The target was the YokE-like PH domain-containing protein, possibly a single domain of it.

Target sequence: MAQLEANLQGDFDEILRELDQTIVNGSASAAIEGESDFYLGDCVCAVRVYERYSMVGGNRLSLSLTLLQAGSQIKLSAITAGGSQAMFFKLNTFGEESFLDVIRATVQKYQV

Starting antibody Fv, numbered sequentially along each chain: VH: EVQLVQSGAEVKKPGASVKVSCKASGYITANSYIYWVRQAPGQGLEWIGEIGLLYGETNFNEKFKSRATLTVDTSTSTAYLELSSLRSEDTAVYYCARMDSDIYWGQGTLVTVSS VL: DIQMTQSPSSLSASVGDRVTITCKASQNVKRFVAWFQQKPGKAPKGLIRSANVLQSGVPSRFSGSGSGTDFTLTISSLQPEDFATYYCQQLEDLPWTFGQGTKVEIK

Predicted complex (target, then binder):
């Protein structure tokens, strides 16, 4: 399992759209598999789950993206996990880090 | 631009082996891999196997696993398919394709197996 | 192995026609279907990936839809350069399997 957390600034919807497009367009095997949006008080939270094929595990990996806005503050959490059949966790770790690498430039663009 | 350039056509006798090359250009990541597909004359597409361009990990169609060898030369970004114990049924155009942000195909390599 | 069944196997159409090609998977492949175009004597060309994502440089008259087991490639207004054979491929689970192809012919 690999993860990336960041504090961001900018327009929440623009950041979310750019992250989504970067993930889906960054690999021919990537696609969105789940979405959830919710509000609690002044806060808005978007959860997105993506899948992509990984040669390393011979199976699909997931990326869970959470974008939370509270007032002017935006926090990102991105977590990847390998397939349940992976026997070589270090090989899966390369695939998981590579999946996160797709969004690193976009995260840096908005990072505080 | 991503380009895949394959080696030239081959004529082989039954029982021989053939080795087809596929040189990839452009940026390479841990997600970059080459898969091999063949197409017999007038027929559809059949996946043979795949190899990662960075680490050389492989997966095979079980149909070919005993006769196919996939290798990569990371210094030249060149993938190789070797198919052994050739039969006339192995006559086909052999394609490499690169999985990247989009899917790109090489120009194809005709392998003819005849006695 | 997951089988991909295309229909029709061939069709005749005129320039300007709307063309629809279907592909059925033998089990759930989620969105992981790609579509390719192949002209005689040429390598396949990527059109659609992940069921509905248009590849770079592909004209907007091409579109894809579907998820699960039923997938469709649509050409909204057929052009002279679109007469070719079209293949689907599933990319959910190994081995990667192709449909049998659909030949789109003039007339």
């Amino acid at each position: 399992m690999a993860q990336l957390e960041a504090n961001l600034q900018g327009d929440f919807d623009e950041i979310l759209r750019e992250l989504d497009q970067t993930i889906v367009n960054g690999s021919a095997s990537a696609a969105i598999e789940g979405e959830s949006d919710f509000y609690l008080g002044d806060c808005v939270c978007a959860v997105r789950v993506y899948e992509r094929y990984s040669m390393v595990g011979g199976n699909r990996l997931s990326l869970s993206l959470t974008l939370l806005q509270a007032g002017s503050q935006i926090k990102l959490s991105a977590i990847t996990a390998g397939g349940s059949q992976a026997m070589f966790f270090k090989l899966n770790t390369f695939g998981e880090e590579s999946f996160l690498d797709v969004i690193r430039a976009t995260v840096q663009k908005y990072q505080v | 631009e991503v380009q895949l350039v394959q080696s030239g056509a081959e004529v082989k006798k039954p029982g021989a082996s053939v080795k087809v090359s596929c040189k990839a250009s452009g940026y390479i990541t841990a997600n970059s891999y080459i898969y091999w597909v063949r197409q017999a004359p007038g027929q559809g597409l059949e996946w043979i196997g795949e190899i990662g361009l960075l680490y050389g990990e492989t997966n095979f169609n079980e149909k070919f696993k005993s006769r196919a060898t996939l290798t990569v030369d990371t210094s030249t970004s060149t993938a190789y398919l070797e198919l052994s114990s050739l039969r006339s049924e192995d006559t086909a155009v052999y394609y490499c394709a690169r999985m990247d942000s989009d899917i790109y195909w090489g120009q194809g390599t005709l392998v003819t197996v005849s006695s | 192995d997951i089988q991909m069944t295309q229909s029709p196997s061939s069709l005749s159409a005129s320039v300007g026609d709307r063309v629809t090609i279907t592909c059925k998977a033998s089990q759930n492949v989620k969105r992981f279907v790609a579509w390719f175009q192949q002209k005689p004597g040429k390598a396949p060309k990527g059109l659609i990936r992940s069921a509905n994502v248009l590849q770079s440089g592909v004209p907007s008259r091409f579109s894809g839809s579907g998820s699960g087991t039923d997938f469709t490639l649509t050409i909204s207004s057929l052009q002279p350069e679109d007469f070719a054979t079209y293949y689907c491929q599933q990319l959910e689970d190994l081995p990667w399997t192709f449909g049998q192809g659909t030949k789109v012919e003039i007339k």

All structures and outcomes here came from computational prediction, and none was measured.

The first design made the replacements VH T29R+N31D+Y33F. The starting Fv served as the reference, and because it could not be placed reliably on the target, the original residues had no assignable contacts. Predicted affinity fell. The variant's placement was also uncertain, so contacts offered no explanation.

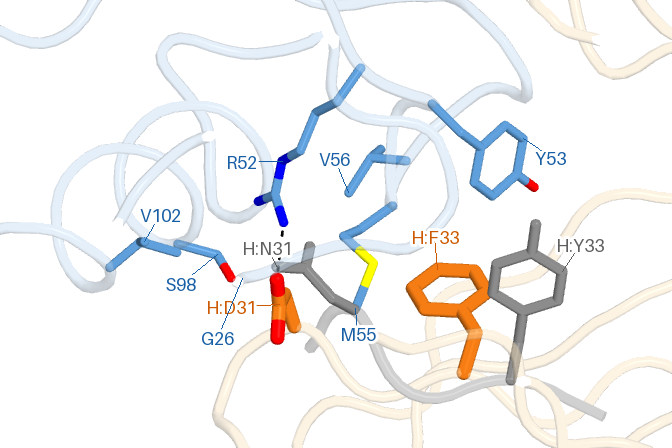
VH N31D+Y33F near target Arg52, Tyr53 and Met55, with old side chains gray, new ones orange and target residues blue. The close-ups each come from a single predicted structure, whose polar contacts are dashed; the text follows the consensus of the predictions, so the two can differ.

VH N59D with VL L91K+L94V changed CDR-H2 and CDR-L3, again at residues without known partners. The combination was expected to hurt, and no dependable binding mode emerged to show why.

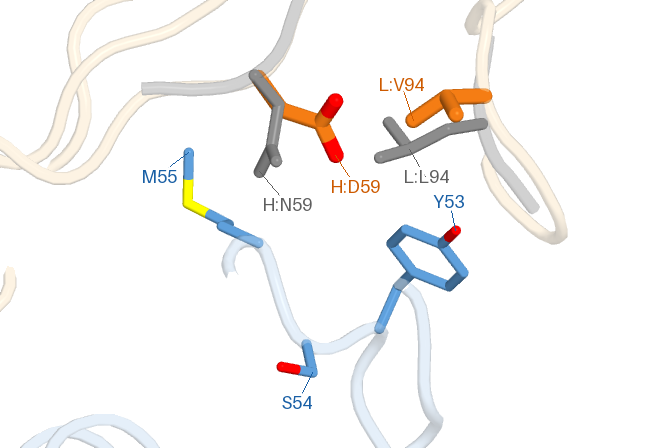
VH N59D and VL L94V beside target Tyr53, Ser54 and Met55, with the old binder superposed on the new pose.

VH T58N+M99I with VL F32W altered three loops whose contacts were likewise undefined. This was predicted to destabilize the complex, whose geometry stayed unresolved.

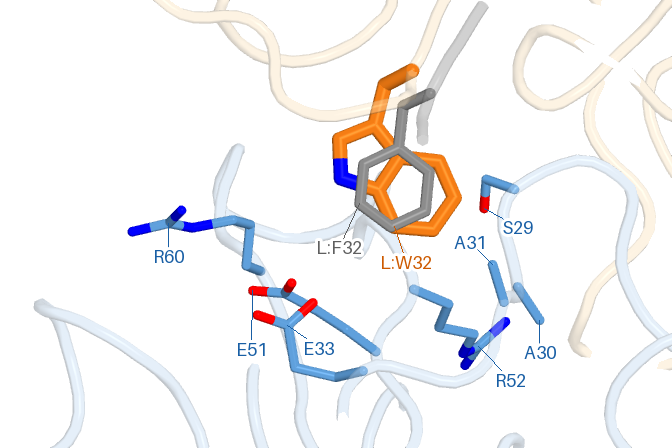
VL F32W with target Ala31, Glu33, Glu51 and Arg60.

VH T58V with VL F32Y+R49H included a framework position, Arg49, and none of the old residues had an established contact. Predicted affinity dropped, again with no trustworthy pose to interpret. The starting Fv remained the reference.

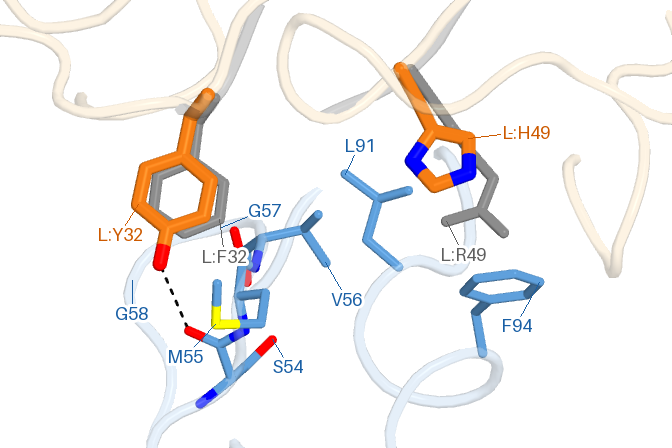
VL F32Y+R49H near target Met55, Val56 and Phe94, with the old binder overlaid on the new pose.

VH N31D+Y33F+E57I revisited two CDR-H1 replacements and added one in CDR-H2, all at residues with no defined partners. Predicted affinity rose sharply, and this design became the reference. A clear pose appeared, in which VH Asp31 formed a salt bridge with target Arg52 and a hydrogen bond to the backbone of target Met55. VH Phe33 rested against target Tyr53 and Met55, and VH Ile57 against target Met55 and Val56.

The first design had also carried Asp31 and Phe33, so that pair did not guarantee a gain. Exchanging a charged glutamate for isoleucine beside a hydrophobic target loop plausibly mattered, although E57I was never tested alone.

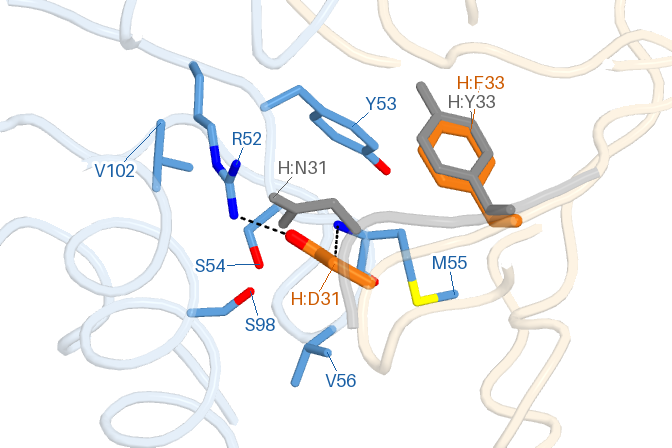
VH N31D+Y33F among target Arg52, Tyr53, Met55 and Val56.

Next came VH M99F+I103V with VL L94M. In CDR-H3, Met99 had packed against target Ala28 and Ser29, and Ile103 against Ala28, while VL Leu94 had touched target Tyr53 and Gly58. The design was expected to hurt badly. Phe99 kept only Ala28, and Val103 and Met94 merely grazed their partners. VL Arg31 also lost target Ala31, although VH Asn59 gained a hydrogen bond to target Tyr53. Looser packing at several sites was the likely cost.

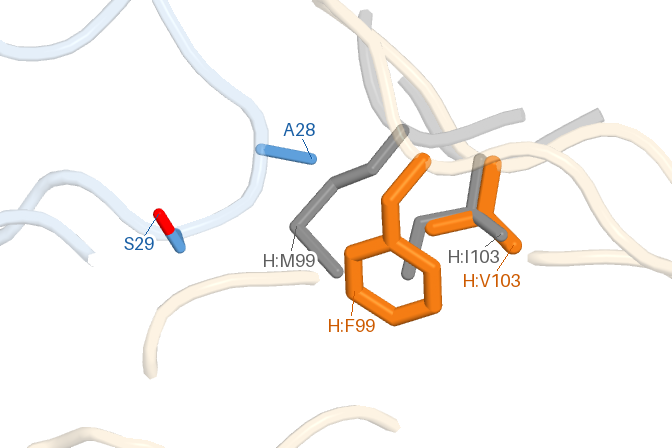
VH M99F+I103V next to target Ala28 and Ser29.

VH A30I+D31N+I57Q replaced Ala30, which lay against target Phe94, the Asp31 that paired with target Arg52, and the Ile57 that covered target Met55 and Val56. Predicted affinity fell. Ile30 additionally reached Val56 and Gln57 kept the same neighbors, but neutral Asn31 offered only hydrogen bonds to the backbone of target Tyr53 and Met55. VH Tyr55 lost target Phe94, and VH Asn59 lost its bond to the Met55 backbone. The missing salt bridge and a polar amide on a nonpolar patch may both have contributed.

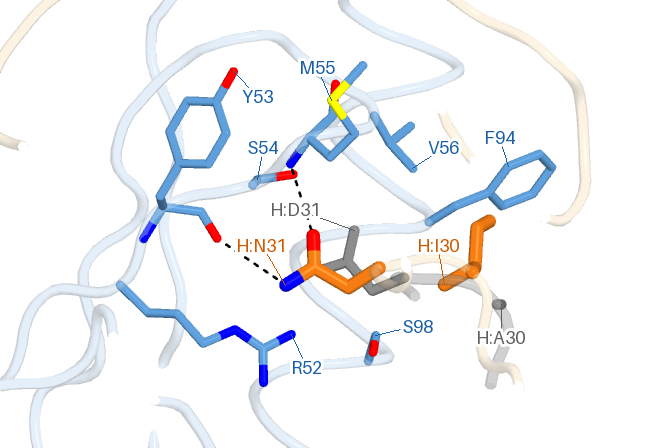
VH A30I+D31N with target Arg52, Met55, Val56 and Phe94.

The following design was VH S101T with VL F32Y+S50T. VH Ser101 had only brushed target Asn25 through Ala28. VL Phe32 had packed against target Ala31, Glu33, Glu51 and Arg60, and VL Ser50 had hydrogen-bonded to the backbone of target Ala28 and Ala30. Predicted affinity was essentially unchanged, and the reference stood. Tyr32 gained a hydrogen bond to Glu33 but lost Glu51, Thr50 traded its hydrogen bonds for packing on Ala31, and Thr101 remained marginal. Gains and losses may have cancelled.

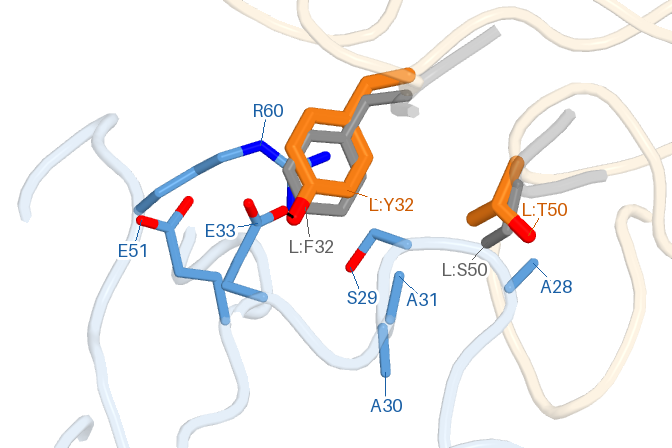
VL F32Y+S50T alongside target Ala28, Ala30, Ala31, Glu33 and Arg60.

VH A30N+S101G with VL E92L returned to Ala30, on target Phe94, and the lightly engaged Ser101. VL Glu92 had formed a salt bridge with target Arg60 while sitting close to the like charge of target Glu51. These replacements were predicted to stabilize the complex, and the design became the reference.

Asn30 still touched Phe94. Gly101 made backbone-to-backbone hydrogen bonds with target Gly26 and Ala28. VH Met99 exchanged its packing for backbone bonds to target Ser27 and Ala28, while VH Asp100 lost its bond to Ala28. Leu92 lay against Arg60 and bonded to it through its own backbone, and VL Phe32 gained target Ala30. Glycine probably let CDR-H3 pair more closely with the target loop, and leucine may have relieved charge repulsion, but their effects were not separated.

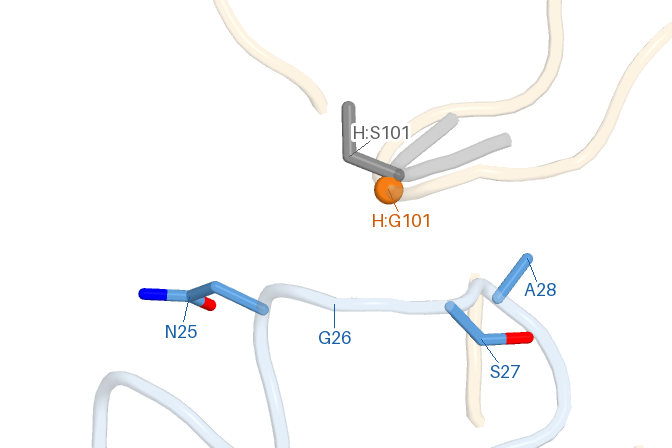
VH S101G beside target Asn25, Gly26, Ser27 and Ala28.

VH F33W+E50D with VL L94I changed three residues around target Tyr53. All had packed against it, Glu50 had also hydrogen-bonded to it, and both VH residues had touched target Met55. Predicted affinity fell steeply, and the pose became unreliable. A larger ring, a shorter acid and a differently branched side chain may together have spoiled a close fit.

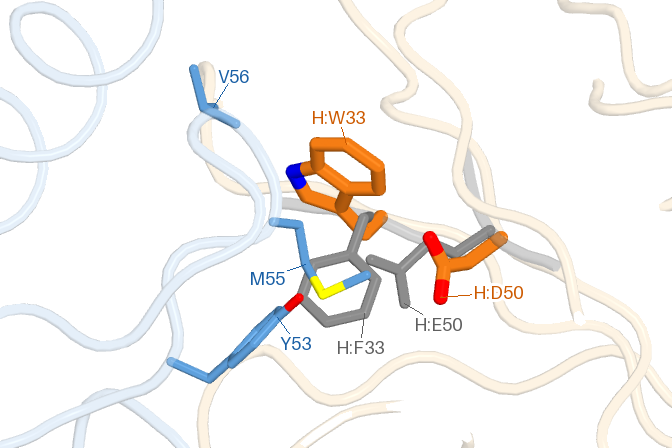
VH F33W+E50D around target Tyr53, Met55 and Val56.

Another design combined VH D31T+G52R+T58S with VL S50Y. Besides pairing with target Arg52, Asp31 had bonded to target Ser54 and the Met55 backbone. Gly52 and Thr58 had skimmed Met55, and VL Ser50 had bonded to the backbone of target Ala28 and Ala30. The set was predicted to destabilize the complex severely. With no dependable pose, loss of the acid and crowding at two formerly small residues were only possible explanations.

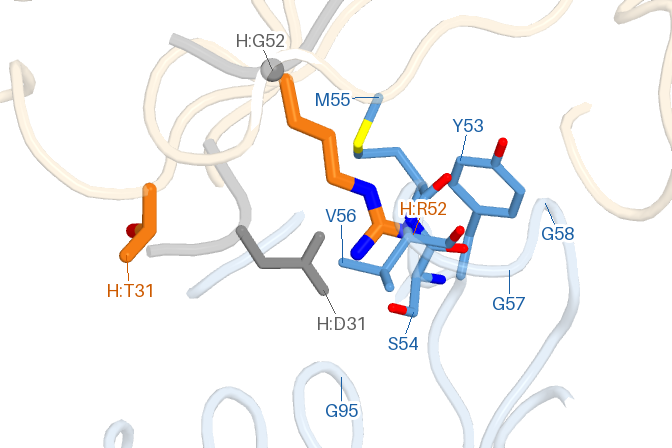
VH D31T+G52R near target Tyr53, Ser54 and Met55, superposed on the reference pose.

VH D31W+M99Q with VL R49F replaced the same aspartate and Met99, whose backbone had bonded to target Ser27 and Ala28. VL Arg49 had hydrogen-bonded to target Asn25 and the Val24 backbone and leaned on Ala28. This was expected to hurt greatly, and the binder could no longer be placed with confidence. Neither aromatic replacement could reproduce the charged group it removed, which may account for the loss.

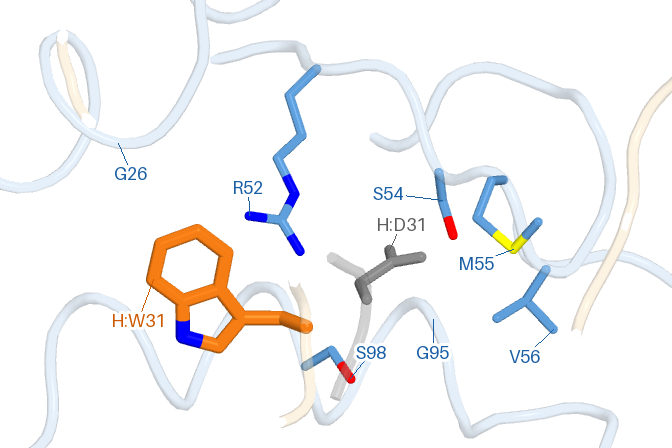
VH D31W with target Arg52, Ser54 and Met55, overlaid on the reference pose.

In VH D31A+I51V with VL L91W, the replaced residues were Asp31, still paired with target Arg52, Ile51 at the fringe of target Met55, and VL Leu91. That leucine had packed against target Ala28 and bonded through its backbone to target Arg60. A large fall in predicted affinity followed, with no settled pose. Removing the acid or forcing in tryptophan seemed likelier causes than trimming a peripheral isoleucine.

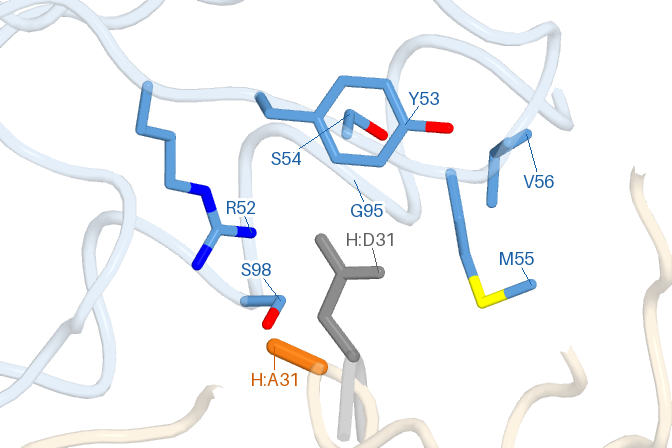
VH D31A beside target Arg52, Ser54 and Met55.

VH G52R+G101E with VL R31S changed two glycines, Gly52 just touching target Met55 and Gly101 paired with the backbone of target Gly26 and Ala28. VL Arg31 had rested on target Ala31. The complex was predicted to be much less stable, and its geometry was uncertain. Long, charged side chains may not have fitted where the glycines had approached the target.

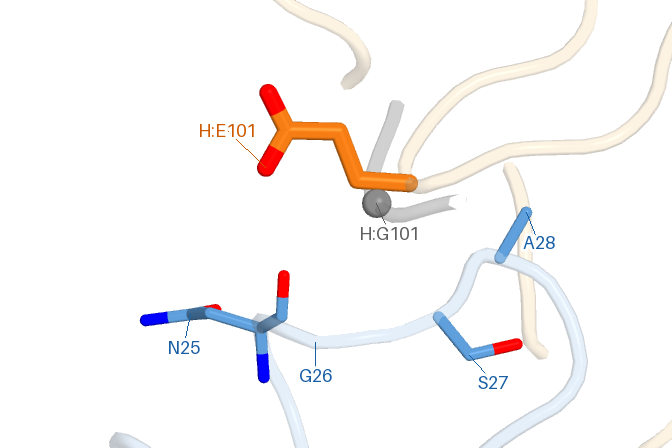
VH G101E with target Asn25 through Ala28.

VH T29R+I51V+L54T+Y55F changed Thr29 and Leu54, which had no persistent target contacts, Ile51 at the edge of target Met55, and Tyr55 on target Phe94. The design was expected to help and became the reference. Phe55 reached target Leu91 as well as Phe94, and Arg29 hydrogen-bonded to the backbone of target Gly26, despite lying near positively charged target Arg52. Val51 remained peripheral and Thr54 made no lasting contact. VH Asp31 kept its salt bridge but lost its Ser54 and Met55 contacts. Broader hydrophobic packing and the new hydrogen bond may have outweighed these costs, though no replacement was isolated.

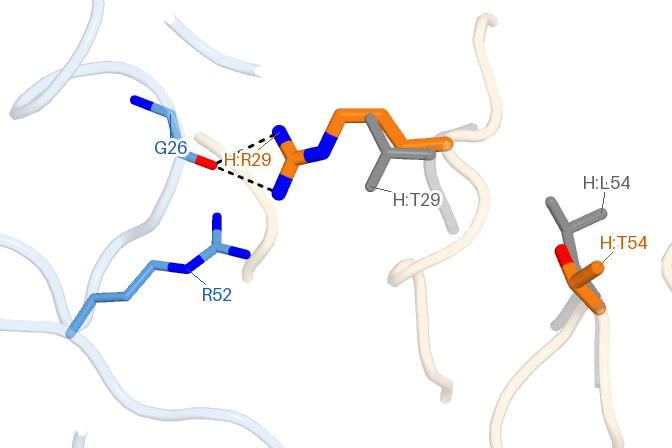
VH T29R+L54T with target Gly26 and Arg52.

This design was the best overall, with a confidently modelled interface and far higher predicted affinity than the start. It carried VH T29R+A30N+N31D+Y33F+I51V+L54T+Y55F+E57I+S101G and VL E92L.

Final sequence: VH: EVQLVQSGAEVKKPGASVKVSCKASGYIRNDSFIYWVRQAPGQGLEWIGEVGLTFGITNFNEKFKSRATLTVDTSTSTAYLELSSLRSEDTAVYYCARMDGDIYWGQGTLVTVSS VL: DIQMTQSPSSLSASVGDRVTITCKASQNVKRFVAWFQQKPGKAPKGLIRSANVLQSGVPSRFSGSGSGTDFTLTISSLQPEDFATYYCQQLLDLPWTFGQGTKVEIK

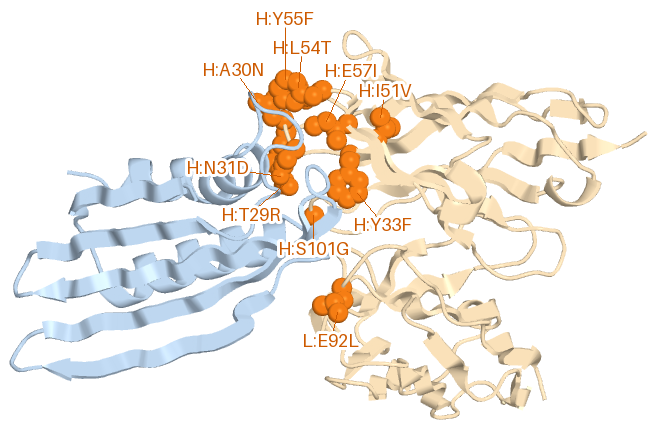
The whole final complex, with the target pale blue, the binder pale orange and side chains that differ from the start as orange spheres.

The predictions favored an acid at VH 31 facing target Arg52, and nonpolar side chains at VH 33, 55 and 57 over target Tyr53, Met55, Val56, Leu91 and Phe94. Around Tyr53 they favored keeping VH Glu50 and Asn59 for hydrogen bonds and VL Leu94 and Trp96 for packing. Target Val24 through Ala30 suited backbone pairing with VH Met99 and Gly101, supported by hydrogen bonds from VL Arg49 and Ser50. Near target Glu51 and Arg60, the favored arrangement was an aromatic ring at VL 32, leucines at VL 91 and 92, and VL Lys30 paired with Glu51.

Since every design combined several replacements, the cautions apply to patterns more than to single residues. The predictions disfavored designs that removed the VH 31 acid, put long charged side chains at VH 52 or 101, or introduced larger aromatics at VH 33 and 99 or VL 50 and 91.